# Mutating an antibody Fv against a Micromonospora glyoxalase

Target, glyoxalase from Micromonospora (residues unprefixed): MTDQSITTGHVGLNVTDLDRSLDFYRQALDIEVIGRSDVDGRRYGFLGRDDLLMITLWQQSGAPFAADRAGLHHLSFQVADVPALNEVERRLRGLGADIRDDNGVPGELAAAGQLFCYDPDGIRLEVYAVQRPPRPATATGDGPPCGFF

Starting Fv (heavy chain H: and light chain L:, each numbered sequentially): VH: DVQLQESGPSLVKPSQTLSLTCSVTGDGATLGLSSWIRKFPGNRLEYMGFVLSSGLKFYNPSLKSRISITRDTSKNQYYLDLNSVTTEDTATYYCANNNGKYWGQGTLVTVSA VL: DIVLTQSPATLSVTPGNSVSLSCRASQSVSKFLHWYQQKSHESPRLLIKYASELMSGIPSRFSGSGSGTDFTLSINSVETEDFGMYFCQQLQLSPRTFGGGTKLEIK

Computed backbone of the complex, before any changes:
């Protein structure tokens, strides 16, 4: 099969503690540790579901994520519907994750069918449902739902 | 369901290359990770290595330059090549998927002159 | 390589009684340890992932516990179908390694 359309592949993240981050992502997203290595002194691990690689984690940082520099604004994951999103939220709360009620636009709450949280190093995450209620109108207009944090 | 099946010779002579194929069938048959594991006489299991969907490969250092794991996505097949075999390579060889949920039936390979 | 030591090597049990199987790692593997069952003439079957997470379709009489270096697989009220080999596997460090196994047999 040849599909010449480009899609987003997996994402690679630098983390400060590989085991902590592997444990966070596998439980939060209900995915598996596909593989990991500590060969030649570099620790890294791969996460995904069955045959889909989703995240690679690299223990290459001595400091938490810095959101005030050019880099990653957020990392987004999809689930099929709101019940699936509710299950992710339940897992995140059980992990004690920092879940945000806002959508990144000052004074606005996150829309139904999406949530924002932070990973153990402060990398901002979004999870959203593909099948979700229409967005209600907001007092601040139609800006993107994952604005400024 | 996903099904894995090993195939290849049951007898290989010392110094030759042992070559096995893992065929993957069923729903979701395109696996992103193919692992090879072998079980020696006496029930000792050894993880040989795996290949990721990205093409990245992880090999047990004990097998170093002797092992090659490759895939052919057009055939839904994964291959094990183990070079320069000795009688100590006699084992039952299994292919398995990424988290160990699916395993082949295993194929006994005897290395003997 | 991380060495996993399973004990006892053989465990004889009368059906209906409960057993615990031990797996000890040569260094911490955190919770990155799986348990497999292998019956005669069958392929390994993943029972428990990440020390304590029971795989779908595995009877609830199986459970796992532990972290770091000391892990236990427990079987409450052993049934005749449970006899066979049990292996632990770590995936904390490459290469992944297995324990030497515990044979569970009828007393």
């Amino acid at each position: 099969m040849t599909d010449q359309s480009i899609t987003t592949g997996h994402v690679g993240l630098n983390v400060t503690d590989l085991d902590r981050s592997l444990d966070f992502y596998r439980q939060a997203l209900d995915i598996e540790v596909i593989g990991r290595s500590d060969v030649d002194g570099r620790r890294y691990g791969f996460l995904g579901r069955d045959d889909l690689l989703m995240i690679t984690l690299w223990q290459q940082s001595g400091a938490p994520f810095a959101a005030d520099r050019a880099g990653l604004h957020h990392l987004s994951f999809q689930v099929a519907d709101v019940p699936a999103l509710n299950e992710v939220e339940r897992r995140l709360r059980g992990l004690g994750a920092d879940i945000r009620d806002d959508n990144g636009v000052p004074g606005e709450l996150a829309a139904a069918g999406q949530l924002f949280c932070y990973d153990p190093d402060g990398i901002r995450l979004e999870v959203y449902a593909v099948q979700r209620p229409p967005r209600p109108a907001t007092a601040t207009g139609d800006g993107p739902p994952c604005g400024f944090f | 369901d996903v099904q894995l099946q090993e195939s290849g010779p049951s007898l290989v002579k010392p110094s030759q290359t042992l070559s096995l194929t893992c065929s993957v069938t069923g729903d979701g048959a395109t696996l992103g990770l193919s692992s090879w594991i072998r079980k020696f006489p006496g029930n000792r299991l050894e993880y040989m290595g795996f290949v990721l969907s990205s093409g990245l490969k992880f090999y047990n250092p004990s097998l170093k330059s002797r092992i090659s794991i490759t895939r052919d996505t057009s055939k839904n097949q994964y291959y094990l090549d183990l070079n320069s075999v000795t009688t100590e390579d006699t084992a039952t060889y299994y292919c398995a998927n990424n988290n160990g949920k699916y395993w082949g039936q295993g194929t006994l390979v005897t290395v003997s002159a | 390589d991380i060495v996993l030591t399973q004990s006892p090597a053989t465990l004889s049990v009368t059906p209906g009684n409960s057993v615990s199987l031990s797996c000890r790692a040569s260094q911490s593997v955190s919770k990155f340890l799986h348990w497999y069952q292998q019956k005669s003439h069958e392929s390994p079957r993943l029972l428990i992932k990440y020390a304590s997470e029971l795989m779908s379709g595995i009877p609830s009489r199986f459970s796992g516990s532990g972290s770091g270096t000391d892990f236990t697989l427990s079987i409450n009220s052993v049934e005749t179908e449970d006899f066979g080999m049990y292996f632990c596997q770590q995936l904390q460090l490459s290469p992944r390694t297995f324990g030497g196994g515990t044979k569970l047999e009828i007393k």

All structures and binding changes here are computational predictions, not measurements.

## Variant 1: Q to L at position L:92

In CDR-L3, L:Q92 hydrogen bonds to the target's D19 and R36, and its backbone also bonds to R36. Scoring places the leucine variant below the starting design, which remains the incumbent.

The model cannot place this variant reliably, so its contacts are unknown. Leucine's side chain cannot form hydrogen bonds and probably sits poorly between charged residues.

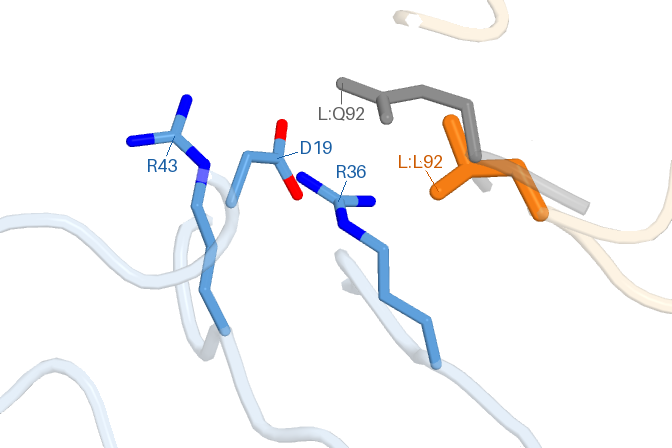
Q to L at position L:92, with the old side chain gray, the new one orange, and target D19, R36 and R43 blue. Each close-up shows one of several predicted models, with close polar atoms joined by dashes; a bond that most other predictions lack is treated as absent in the text.

## Variant 2: L to V at position H:56, Y to W at position L:50

H:L56 in CDR-H2 rests against F46. L:Y50 in CDR-L2 lies against R26 and V33, hydrogen bonding to E32 and the V33 backbone. With valine and tryptophan in their places, the Fv is predicted to bind less strongly, and the incumbent stays.

No dependable structure emerges. The bulkier tryptophan lacks tyrosine's hydroxyl and may disrupt its bonds, but either mutation could be responsible.

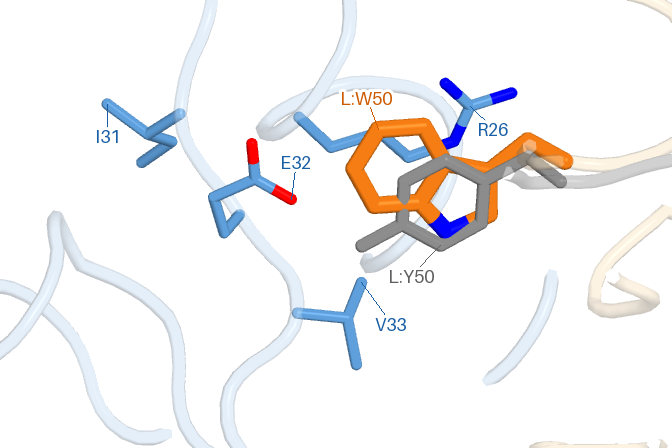
Y to W at position L:50, beside target R26, I31, E32 and V33.

## Variant 3: L to S at position H:31

H:L31 in CDR-H1 only grazes D51. Serine makes no appreciable difference to predicted complex formation and is not kept.

It grazes D51 too, suggesting that this peripheral position contributes little with either side chain.

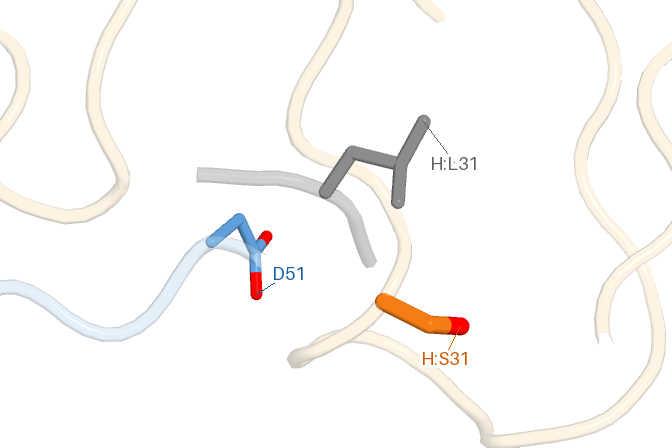
L to S at position H:31, near target D51.

## Variant 4: T to N at position H:30, R to D at position L:96

H:T30 in CDR-H1 brushes D51, while L:R96 in CDR-L3 hydrogen bonds to the I34 backbone. Adding these mutations should leave binding about the same, so neither is carried forward.

H:N30 brushes D50 instead, and L:D96 makes no lasting contact. Packing against S37 passes from L:S94 to L:L93. The arginine's bond appears dispensable in this setting.

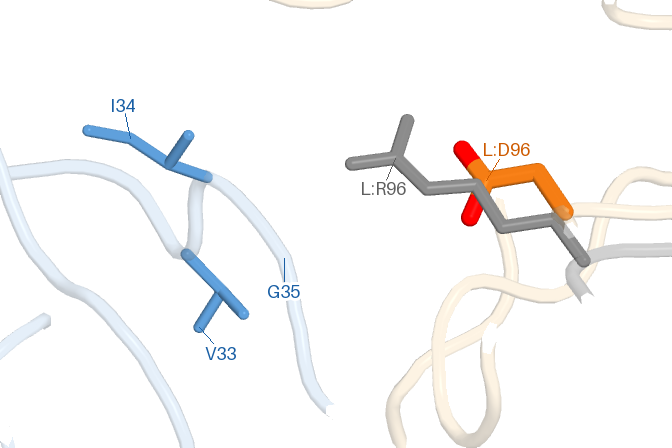
R to D at position L:96, with target V33, I34 and G35.

## Variant 5: L to I at position H:56

This mutation moves the branch point of the side chain resting on F46. The computed binding outlook is neutral, and leucine stays.

H:I56 still meets F46, although L:S94 loses its contact with S37. Either hydrophobic isomer seems able to cover the aromatic ring.

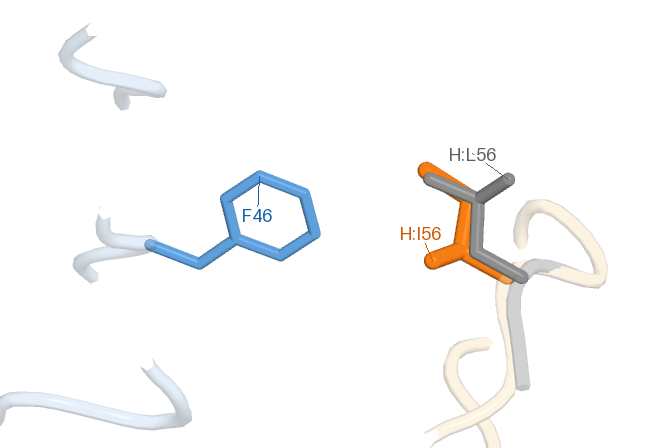
L to I at position H:56, beside target F46.

## Variant 6: F to L at position H:50, S to A at position L:30

H:F50 in CDR-H2 lies against G35, and L:S30 in CDR-L1 skims D19. Scoring puts the pair about level with the incumbent, which is retained.

H:L50 only skims I34, and L:A30 has no stable contact. Elsewhere, H:S53 and H:N99 gain hydrogen bonds to the backbones of D51 and V33, respectively, perhaps offsetting the lost packing.

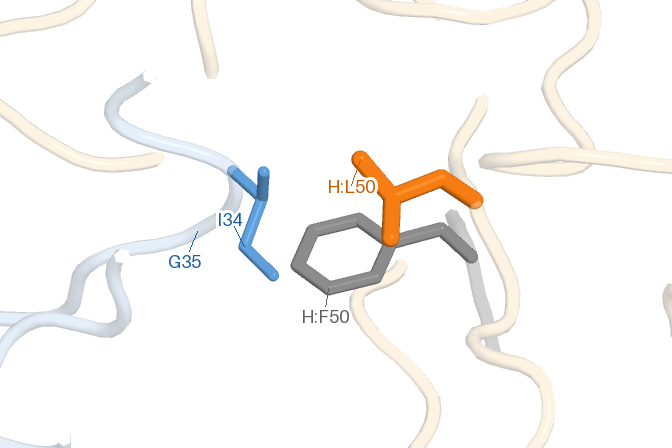
F to L at position H:50, near target I34 and G35.

## Variant 7: Q to E at position L:92

The glutamine that bonds to D19 and R36 becomes an acid of similar shape. With this mutation, the Fv is predicted to bind more strongly, and it becomes the incumbent.

L:E92 packs against R36 and S37. The L:V29 backbone gains a hydrogen bond to R36, and H:S53 bonds to the D51 backbone. Meanwhile H:L56, L:L93 and L:S94 lose their packing against F46, D38 and S37, respectively. A negative charge plausibly suits the positive R36, though the gain may come from the wider rearrangement.

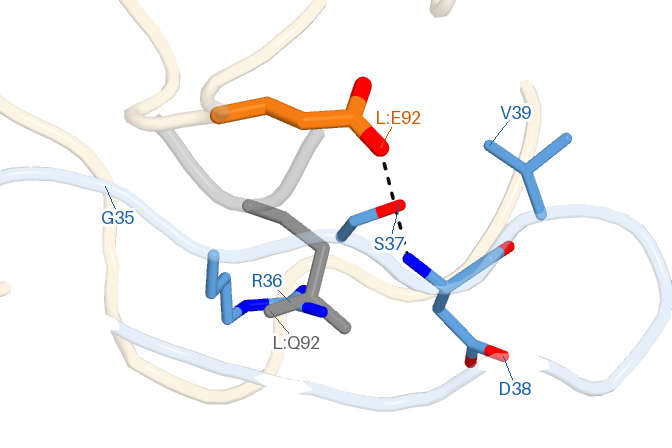
Q to E at position L:92, with the old binder overlaid on the new pose beside target G35 through V39.

## Variant 8: L to S at position H:31, R to K at position L:96

H:L31 now has no persistent contact, while L:R96 still bonds to the I34 backbone. The predicted consequence of serine and lysine together is a loss of binding, so the incumbent stands.

The modelled pose is too uncertain for contacts to explain the result or to single out either mutation.

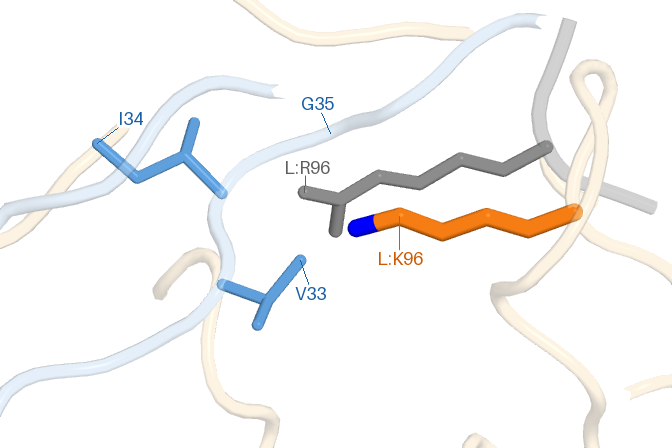
R to K at position L:96, with target V33, I34 and G35.

## Variant 9: L to K at position H:33, L to Y at position H:52

Both leucines make only glancing contacts: H:L33 in CDR-H1 with I34, D50 and D51, and H:L52 in CDR-H2 with I34, D51 and L53. Adding lysine and tyrosine should make binding tighter, and both are carried forward.

H:Y52 settles against the target's I34, L52 and L53, whereas H:K33 only brushes I34 and D50. H:L56 regains F46, and L:L91 gains a bond between its backbone and that of R36, while H:S53 loses its equivalent bond with D51. The larger ring probably covers the hydrophobic patch better, although its effect is not separated from the lysine's.

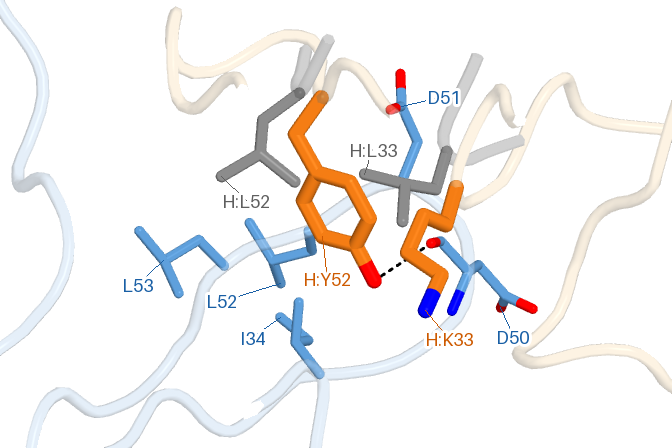
L to Y at position H:52 and L to K at position H:33, with target I34, D50, D51, L52 and L53.

## Variant 10: L to S at H:31, N to L at H:99, K to N at L:31, R to K at L:96

H:L31 has no lasting contact, and L:K31 in CDR-L1 grazes D23. H:N99 in CDR-H3 hydrogen bonds to the V33 backbone, and L:R96 to the I34 backbone. The computed outlook for the four mutations is positive, making this variant the incumbent.

H:S31 grazes D51, H:L99 lies against E32, L:N31 hydrogen bonds to D23, and L:K96 preserves the bond to I34. H:N98 also gains packing against I34. The serine and lysine were unfavorable together in variant 8, so the benefit likely depends on H:L99, L:N31 or both.

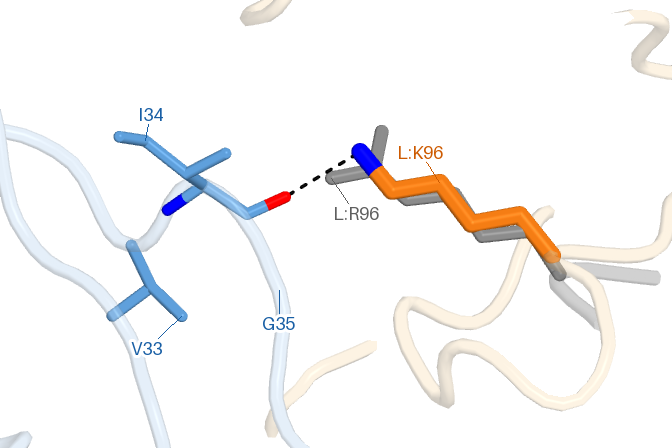
R to K at position L:96, alongside target V33, I34 and G35.

## Variant 11: K to L at position H:33, P to R at position L:95

In the incumbent, H:K33 rests against D50 and D51, while L:P95 in CDR-L3 has no stable target contact. Scoring ranks the double mutation higher, and it takes over as incumbent.

Neither new side chain holds a contact with the target. H:S53 gains a hydrogen bond to D51, while R36 loses its salt bridge to L:E92 and its bond to the L:V29 backbone. These contacts do not readily explain the gain. Replacing proline might let the loop adjust.

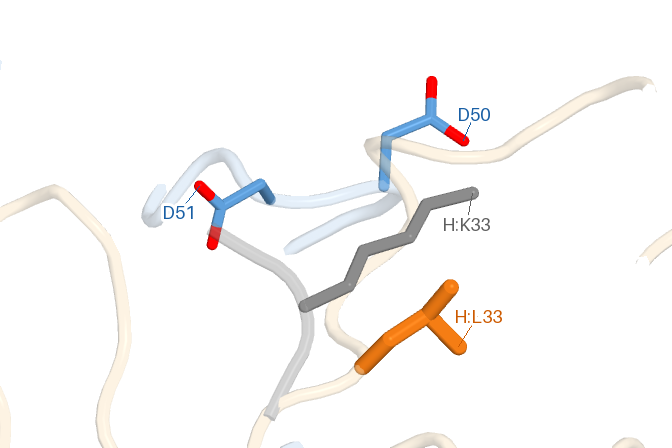
K to L at position H:33, near target D50 and D51.

## Variant 12: S to L at position H:31, N to K at position L:31

H:S31 skims D50 and D51, and L:N31 bonds to D23. If both revert to their starting residues, the Fv is expected to bind about as strongly, so the incumbent stays.

H:L31 skims D51 and L:K31 skims D23. H:L56 loses contact with L53, but H:L33 now packs against I34, H:S53 packs against D51, and H:Y52 bonds to the target's L52 backbone. These gains may compensate for the missing D23 bond.

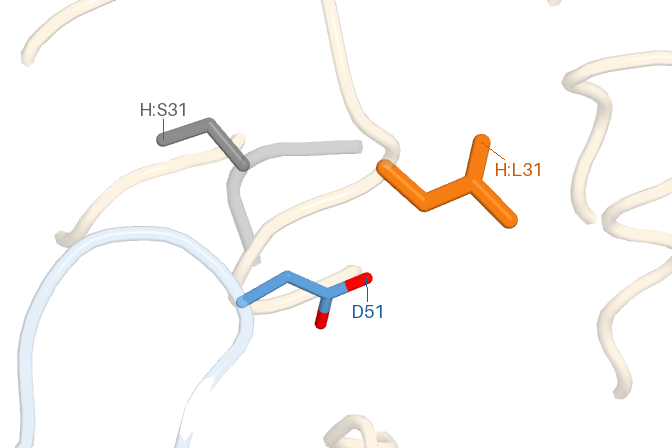
S to L at position H:31, with the old binder overlaid on the new pose near target D51.

## Variant 13: N to V at position H:98, E to S at position L:53

H:N98 in CDR-H3 sits against I34, and L:E53 in CDR-L2 forms a salt bridge with R26. Introducing valine and serine should make little difference to binding, and neither is kept.

H:V98 maintains the I34 contact, L:S53 only brushes R26, and H:L56 loses L53. The salt bridge may be worth little, as is common when water competes for the charges, or valine may mask its loss.

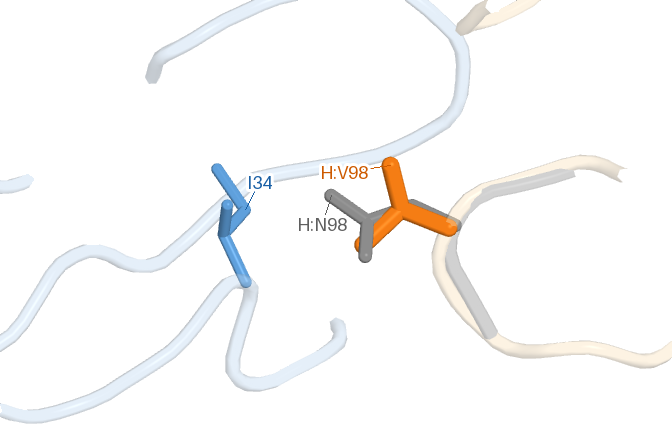
N to V at position H:98, beside target I34.

## Variant 14: S to L at position H:31, E to G at position L:92

H:S31 lightly touches D50 and D51, and L:E92 by now only grazes R36, S37 and V39. The predicted outlook for this pair is neutral, leaving the incumbent in place.

H:L31 has no lasting contact, and L:G92 grazes R36. H:L33, H:Y52 and H:S53 gain the same contacts as in variant 12, while L:L91 loses its packing against V33. The glutamate seems to matter less now that its surroundings have changed.

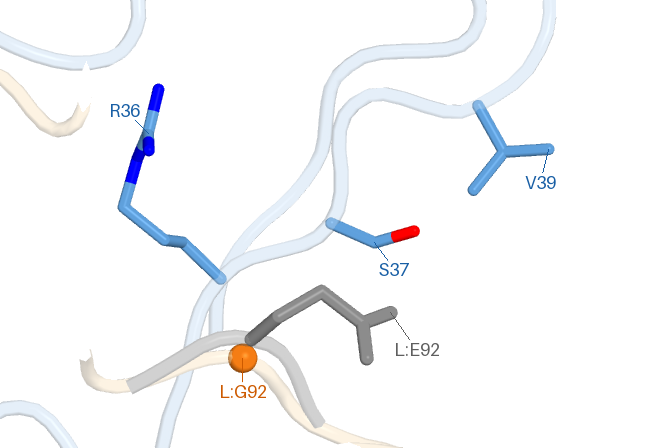
E to G at position L:92, with target R36, S37 and V39.

## Variant 15: L to I at H:99, N to D at L:31, Y to T at L:50, L to M at L:91

H:L99 rests on E32, and L:N31 bonds to D23. L:Y50 packs against R26 and V33 and bonds to E32 and the V33 backbone. L:L91 in CDR-L3 meets V33 and pairs its backbone with that of R36. Scoring places the combination far below the incumbent, and it is dropped.

H:I99 keeps the E32 contact, and L:M91 keeps the backbone bond but loses V33. L:T50 retains only the packing against R26, while L:D31 brings a negative charge close to D23. H:L33 gains contact with D51 as H:S53 loses a bond to that residue's backbone. Charge repulsion and the missing tyrosine interactions are likely causes, though neither is tested alone.

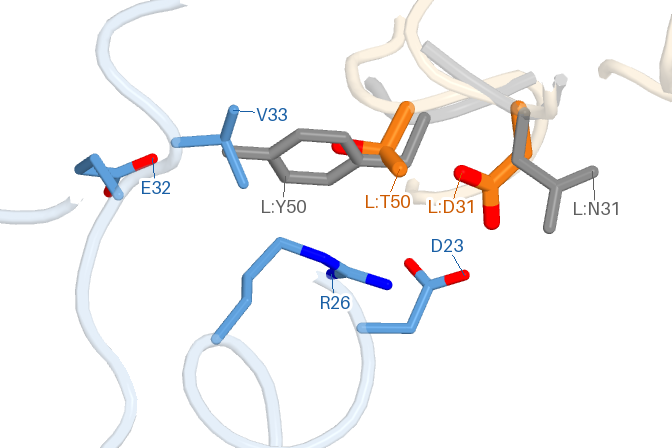
Y to T at position L:50 and N to D at position L:31, with target D23, R26, E32 and V33.

## The final design

The best design is variant 11: VH: DVQLQESGPSLVKPSQTLSLTCSVTGDGATSGLSSWIRKFPGNRLEYMGFVYSSGLKFYNPSLKSRISITRDTSKNQYYLDLNSVTTEDTATYYCANNLGKYWGQGTLVTVSA VL: DIVLTQSPATLSVTPGNSVSLSCRASQSVSNFLHWYQQKSHESPRLLIKYASELMSGIPSRFSGSGSGTDFTLSINSVETEDFGMYFCQQLELSRKTFGGGTKLEIK

It carries H:S31, H:Y52, H:L99, L:N31, L:E92, L:R95 and L:K96, with H:33 back at its original leucine. Its predicted binding is far better than that of the starting Fv, and its interface is modelled with confidence.

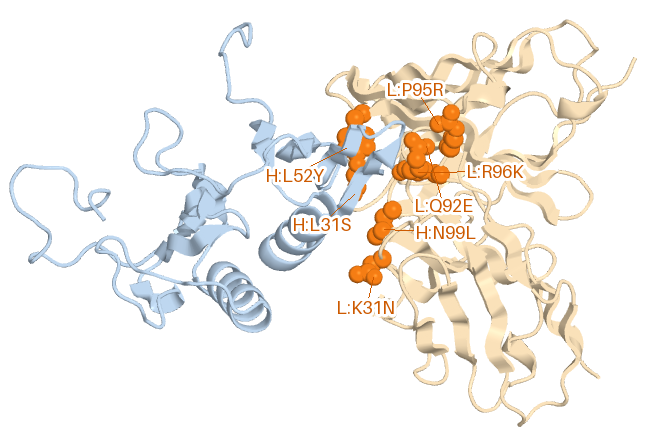
The final complex, with the target pale blue, the binder pale orange, and side chains that differ from the start as orange spheres.

## What this target wants from a binder

The predictions favor a grip on the target strand from E32 to R36. The aromatic L:F32 and L:Y50 span V33 and the neighboring helix, with the tyrosine also bonding to E32. L:K49 forms a salt bridge with E32, and H:L99 packs against it. The backbones of L:L91 and L:L93 pair with that of R36.

On the heavy chain, aromatic or aliphatic side chains at H:50, H:52, H:56 and H:58 suit the hydrophobic patch of I34, F46, L52 and L53. The acidic D51 takes polar and basic partners, H:S53 and H:R71. On the light chain, neutral asparagine at L:31 suits D23, and glutamate improves on glutamine at L:92, although glycine is tolerated there later. H:31, H:98 and L:53 appear permissive.

The predictions argue against leucine at L:92. Less certainly, because the mutations come in groups, they also discourage replacing L:Y50 or placing an acid at L:31 beside D23.